Binder edits at the surface of a NIPSNAP domain-containing protein

A phenylalanine projects from a helix of the target, a NIPSNAP domain-containing protein, and a 76-residue minibinder gathers side chains from its third and fourth helices around that ring.

Target sequence: MVTCVIHYRVDADKLAEFEQYAKLWISLVNKFGGQHQGYFLPSEGDNNLAIAMFTFASLAKYEEYRNASFADEDCQAAFEYAKQTKCIQSYRRSFMRPVFGE

Starting binder: GAEEEMERNIREFERVADELAREGELSPRDAEEAKRDIRKTRSAIPLDEFKKAVAAGKEAAVKFYEFFLGWAKMPH

The ring is target Phe70. Nearby, binder Ser43 and Ile45 rest against target Asn67, while the binder's tail, Met74 to His76, reaches among target aromatics including Tyr8, Tyr21 and Trp25. Every structure and outcome here is computed, and none is measured. Each candidate is made from, and compared with, the best design so far, called the parent sequence.

What does I45L do in the binder's third helix? It is predicted to impair binding. Ile45 lies against target Asn67, but the leucine candidate cannot be placed reliably. Since the side chains are equal in size, their branching may matter.

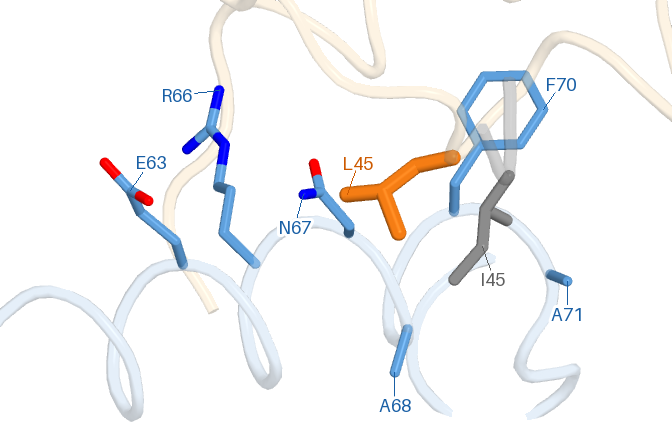
I45L is overlaid on the parent's pose, with the old side chain gray, the new one orange, and target residues including Asn67 and Phe70 blue. Only one of the repeated predictions is pictured each time, with dashes for its possible hydrogen bonds; only those that persist from model to model count as bonds in the text.

How does H76M fare at the tip of the binder's tail? It comes out far ahead in the prediction and joins the parent sequence. Histidine hydrogen-bonds to target Tyr8, Tyr21 and Tyr39. Methionine gives up those bonds, keeps the contact with target Trp25 and adds packing against Tyr65, Arg66 and Phe79. A flexible, nonpolar chain probably suits this aromatic pocket better than a polar ring that must shed water to enter.

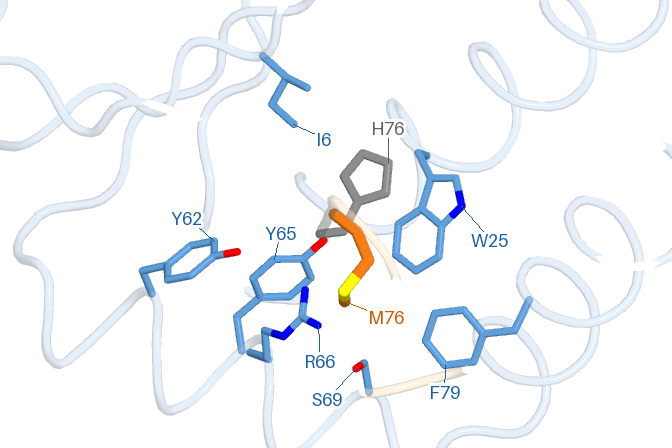
H76M is shown with target Trp25, Tyr62, Tyr65, Arg66 and Phe79.

What follows from F68H in the binder's fourth helix? The edit is computed to be strongly unfavorable. Phe68 meets the ring of target Phe70, and with histidine no dependable complex emerges. The smaller, more polar ring is likely a poor partner for that hydrophobic surface.

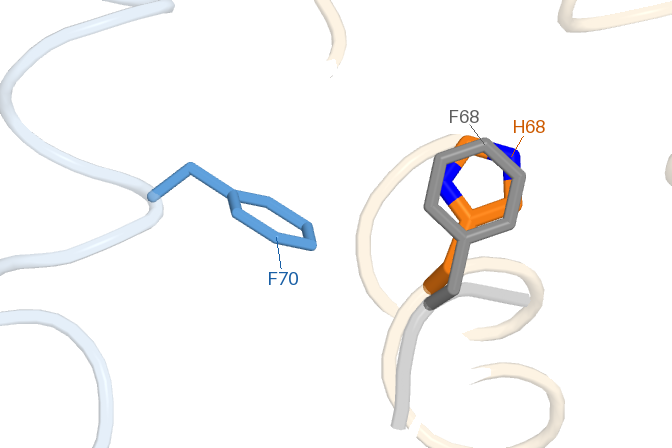
F68H appears beside target Phe70.

And S43I, in the loop before the binder's third helix? This candidate underperforms badly in silico. Serine sits against target Asn67, whereas isoleucine leaves the binder's placement uncertain. A bulky, branched side chain may crowd this polar spot.

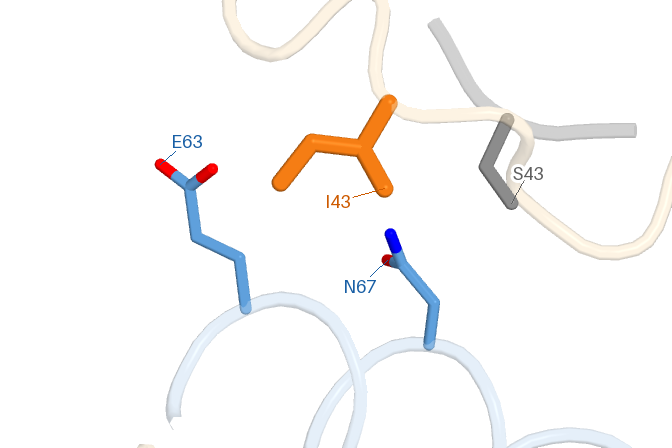
S43I is laid onto the parent's pose near target Glu63 and Asn67.

What happens when I45S, K73N and M76Q change the third helix, fourth helix and tail together? They are expected to reduce affinity sharply. In the parent sequence, Ile45 touches target Asn67, the Lys73 backbone bonds to target Tyr91, and Met76 occupies the aromatic pocket. The new arrangement is unresolved, and no single edit can be blamed.

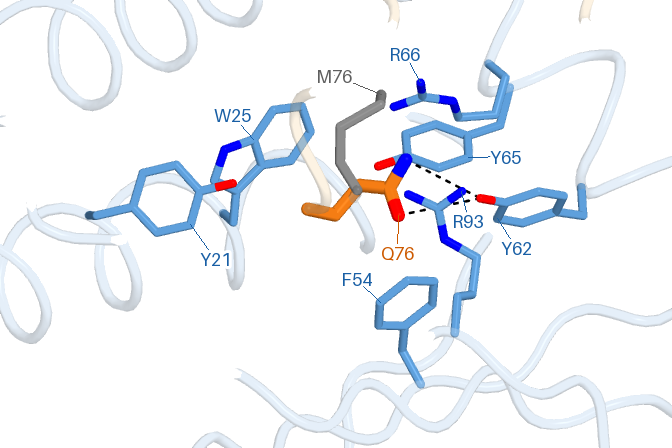
M76Q is drawn among target Tyr21, Trp25, Phe54, Tyr62 and Tyr65.

How does the loop respond to S43A? The candidate comes out behind in the prediction. Alanine still touches target Asn67, although binder Met74 loses contact with target Ala82. With both a small and a large nonpolar replacement falling short, serine's hydroxyl may help shape or solvate the loop.

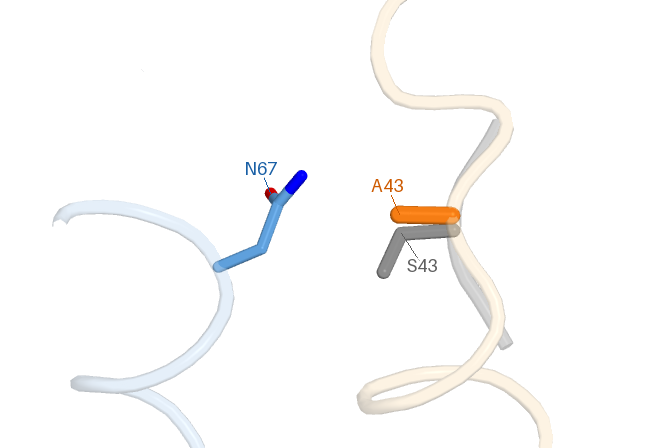
S43A is shown next to target Asn67.

What does I45W bring to the third helix? It is predicted to impair binding severely. Isoleucine's contact with target Asn67 gives way to a complex too uncertain to interpret. The large indole plausibly exceeds the space available.

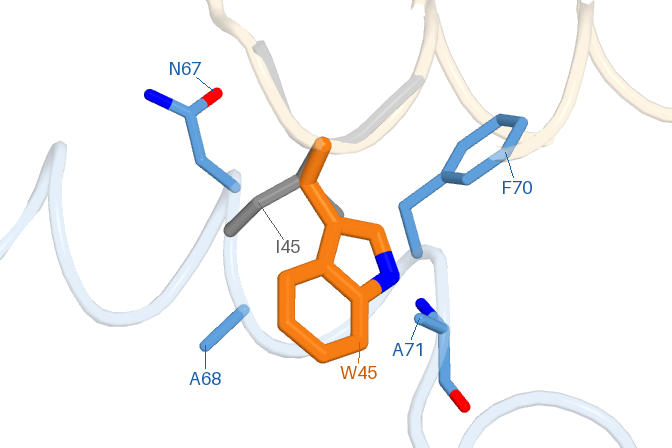
I45W is superimposed on the parent's pose beside target Asn67, Ala68, Phe70 and Ala71.

What of I45F and F68Y in the helices, combined with P75K in the tail? The set is computed to be highly unfavorable. Ile45 and Phe68 ordinarily meet target Asn67 and Phe70, respectively, and Pro75 nestles against target Ile6, Tyr8 and Tyr91. This candidate has no trustworthy placement, so added bulk, polarity and charge all remain possible causes.

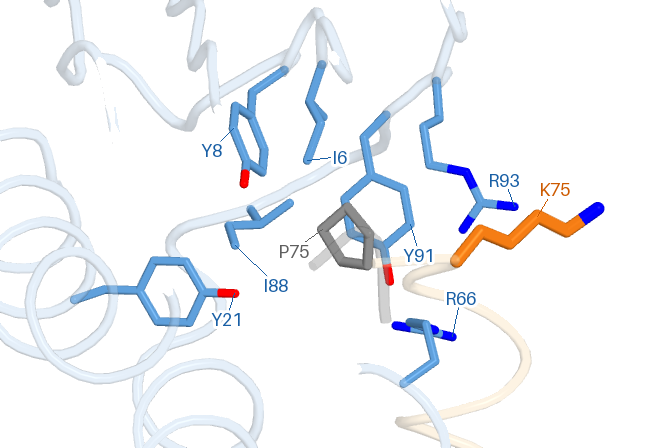
P75K appears with target Ile6, Tyr8, Tyr91 and Arg93.

How does F68E fare in the fourth helix? It comes out far behind in the prediction. The ring that contacts target Phe70 is removed, and the binder's position becomes unclear. Together with the histidine result, this suggests that position 68 needs a hydrophobic side chain.

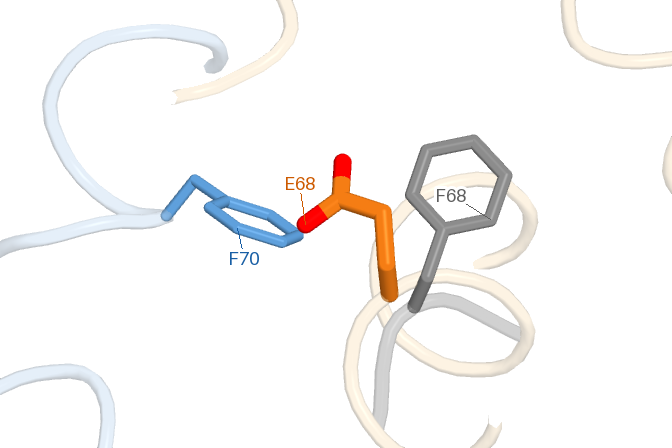
F68E is overlaid on the parent's pose by target Phe70.

What does G70F do in the same binder helix? It is expected to enhance affinity, and the parent sequence takes it up alongside H76M. Glycine has no consistent target contact, while the new binder Phe70 lies against target Phe79 and Lys83. Binder Phe67 parts from target Gln76, and binder Met74 from target Ala82, but the added nonpolar packing apparently outweighs those losses. Replacing glycine may also steady the helix.

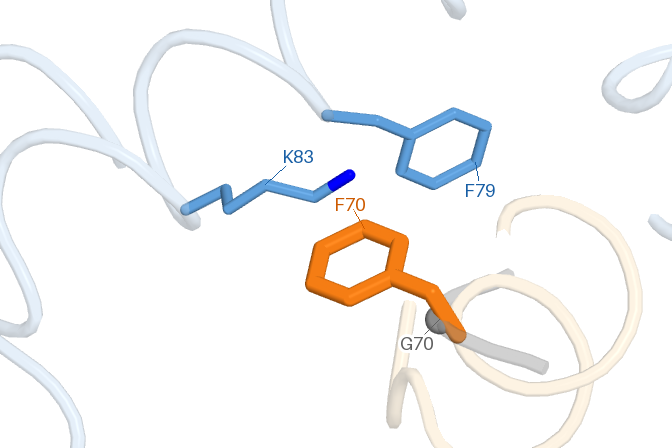
G70F is shown with target Phe79 and Lys83.

What about K73N alone, at the end of the fourth helix? It underperforms by a wide margin in silico. The backbone hydrogen bond to target Tyr91 survives, but the backbone of binder Pro75 switches from target Arg93 to Tyr8 and Tyr21. Asparagine favors helices less than lysine does and may reposition the tail.

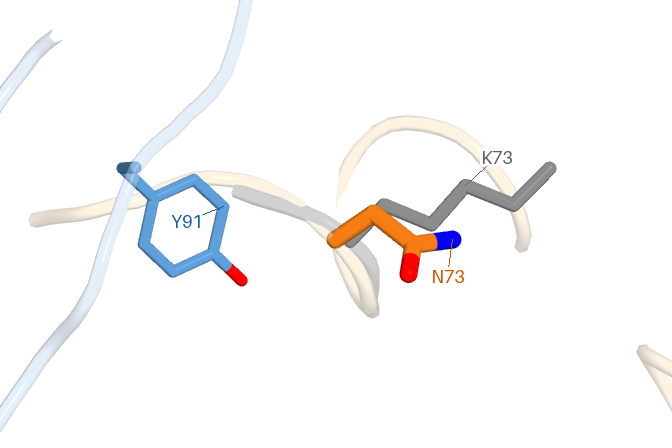
K73N is drawn beside target Tyr91.

How do the helix edits I45P and F70A combine with M76Q in the tail? They are predicted to impair binding greatly. Proline still meets target Asn67, but alanine only grazes target Phe79 and misses Lys83. Glutamine hydrogen-bonds to target Tyr21 and Tyr39 while abandoning methionine's packing against Tyr65, Arg66 and Phe79. Lost nonpolar contact could explain the result, though the edits' effects cannot be separated.

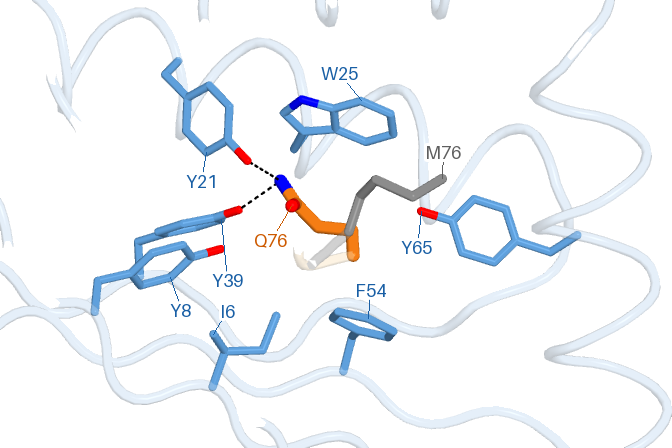
M76Q appears among target Tyr21, Trp25, Tyr39, Phe54 and Tyr65.

What follows from P46E in the third helix? A large reduction in affinity is expected. Glutamate, like proline, touches target Phe70, but binder Ser43 leaves target Asn67 and binder Trp71 loses its hydrogen bond to target Ser69. A charge beside the aromatic ring may unsettle the surrounding interface.

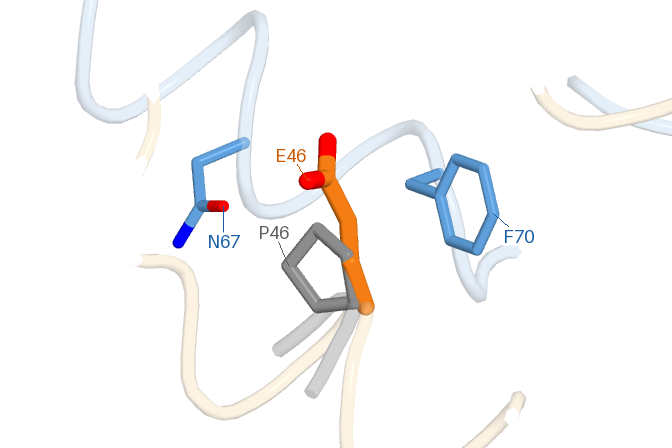
P46E is shown with target Asn67 and Phe70.

And I45A, one position earlier? The edit is computed to be unfavorable. Alanine keeps the contact with target Asn67, and the binder backbone at 44 and 45 gains hydrogen bonds to it. However, binder Ser43 leaves that residue, and binder Ala72 loses its backbone bond to target Arg66. Isoleucine's particular shape may seat the binder better than alanine, leucine or tryptophan does.

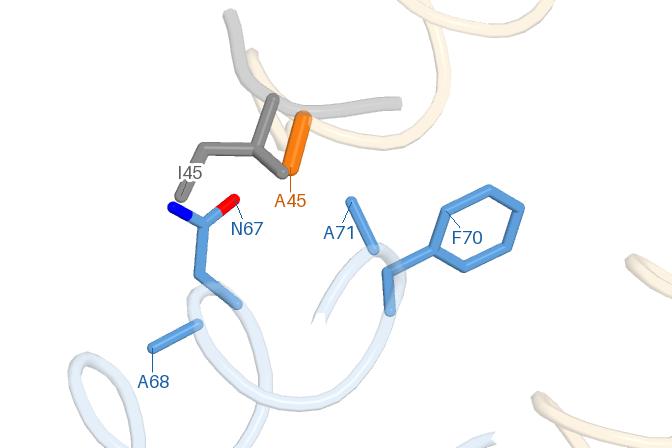
I45A is drawn near target Asn67, Ala68, Phe70 and Ala71.

How does the tail respond to M76I? This candidate underperforms in silico. Isoleucine retains packing with target Trp25, Arg66 and Phe79 but not Tyr65, and its backbone bond moves from target Tyr62 to Tyr65. Binder Pro75 also loses its backbone bond to target Arg93. Methionine's reach and flexibility seem to matter along with its hydrophobicity.

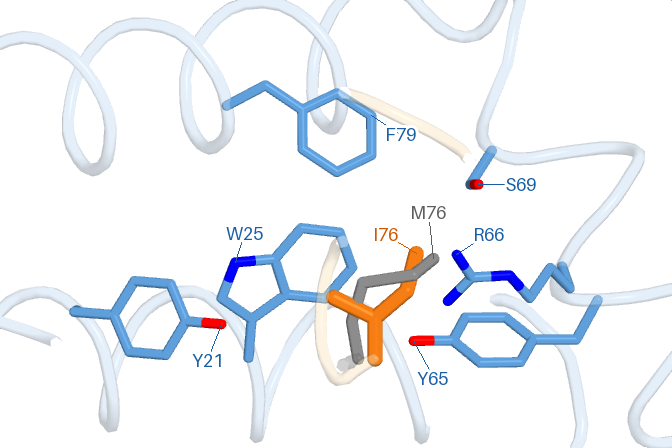
M76I appears with target Trp25, Tyr65, Arg66 and Phe79.

What happens with P46I and E49V in the third helix and F67Y in the fourth? Together they are predicted to improve binding, and all enter the parent sequence. Each position keeps touching target Phe70, and Tyr67 adds a hydrogen bond to that residue's backbone. Valine lacks glutamate's contact with target Ala71, and binder Ala72 loses its backbone bond to target Arg66. The gain may reflect a more hydrophobic rim around the ring, the new bond, or both.

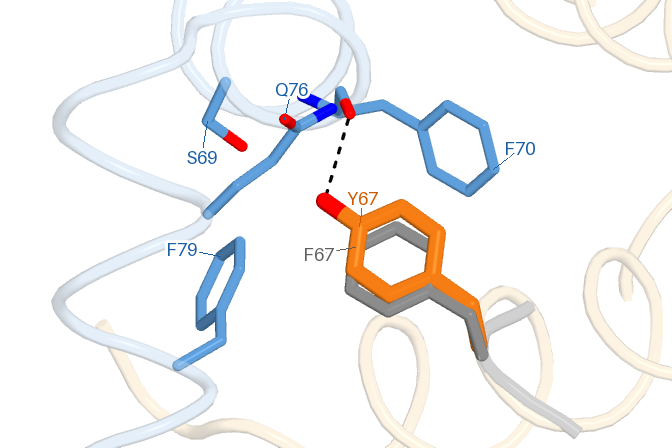
F67Y is shown beside target Ser69, Phe70, Gln76 and Phe79.

What do the helix edits V49R and A72T do alongside P75Q in the tail? The candidate comes out far behind in the prediction. Arginine bonds to the backbone of target Ala71, threonine's backbone to target Arg66, and glutamine to the backbone of target Arg93. Yet proline's packing against target Ile6 and Tyr8 disappears, as do the bond from binder Lys73 to target Tyr91 and the contact of binder Met76 with target Tyr65. A disturbed tail is a plausible cause, though no edit is isolated.

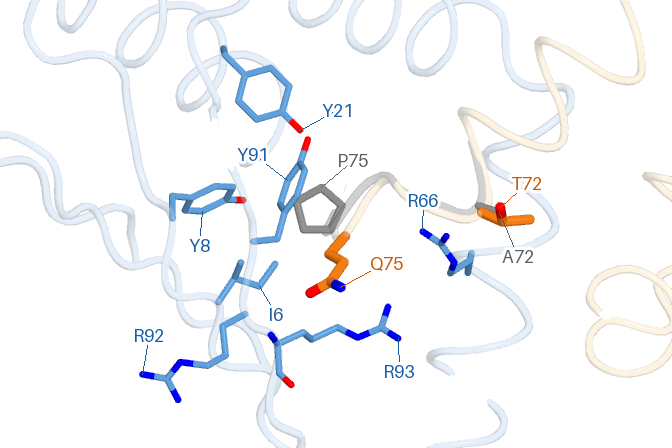
P75Q and A72T are drawn with target Ile6, Tyr8, Arg66, Tyr91 and Arg93.

How does T41I in the second helix fare with Y67F and M76Q? The combination is computed to be strongly unfavorable. Position 41 only brushes target Asn67 either way, and binder Phe67 lacks tyrosine's bond to the backbone of target Phe70. Glutamine bonds to target Tyr8 and Tyr21 but again forfeits much of methionine's packing. Either loss could contribute.

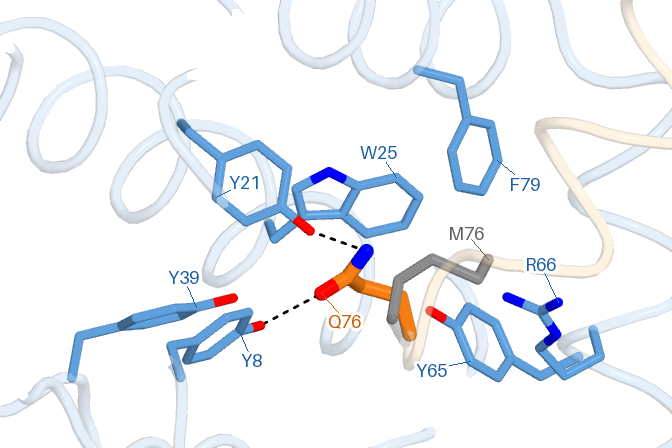
M76Q appears among target Tyr8, Tyr21, Trp25, Tyr65 and Phe79.

The best design overall carries P46I, E49V, F67Y, G70F and H76M. It far outperforms the starting binder in silico, and its interface is modelled with confidence.

Final binder: GAEEEMERNIREFERVADELAREGELSPRDAEEAKRDIRKTRSAIILDVFKKAVAAGKEAAVKFYEYFLFWAKMPM

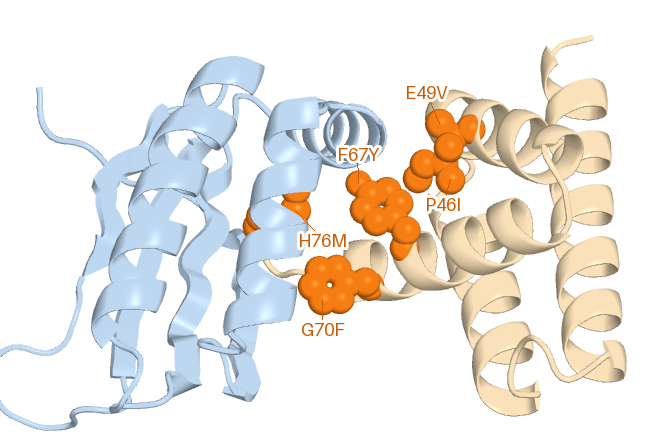
The whole final complex shows the target in pale blue and the binder in pale orange, with side chains that differ from the start as orange spheres.

The predictions favor a largely hydrophobic collar around target Phe70, built from binder Ile46, Val49, Phe64, Tyr67, Phe68 and Trp71, with the tyrosine also bonding to the target backbone. Ile46, Val49 and Tyr67 are supported as a group. Single edits support an aromatic ring at binder position 70, against target Phe79 and Lys83, and especially a flexible, nonpolar methionine at 76, in the pocket by target Trp25.

Elsewhere on the binder, the predictions favor keeping small, polar Ser43 and branched Ile45 against target Asn67, Lys73 at the helix end, and Pro75 against target Ile6, Tyr8 and Tyr91, although that proline is only replaced alongside other edits. They argue against negative charge at 46, polar or charged residues at 68, reshaping 43 or 45, and trading the tail's nonpolar packing for extra hydrogen bonds.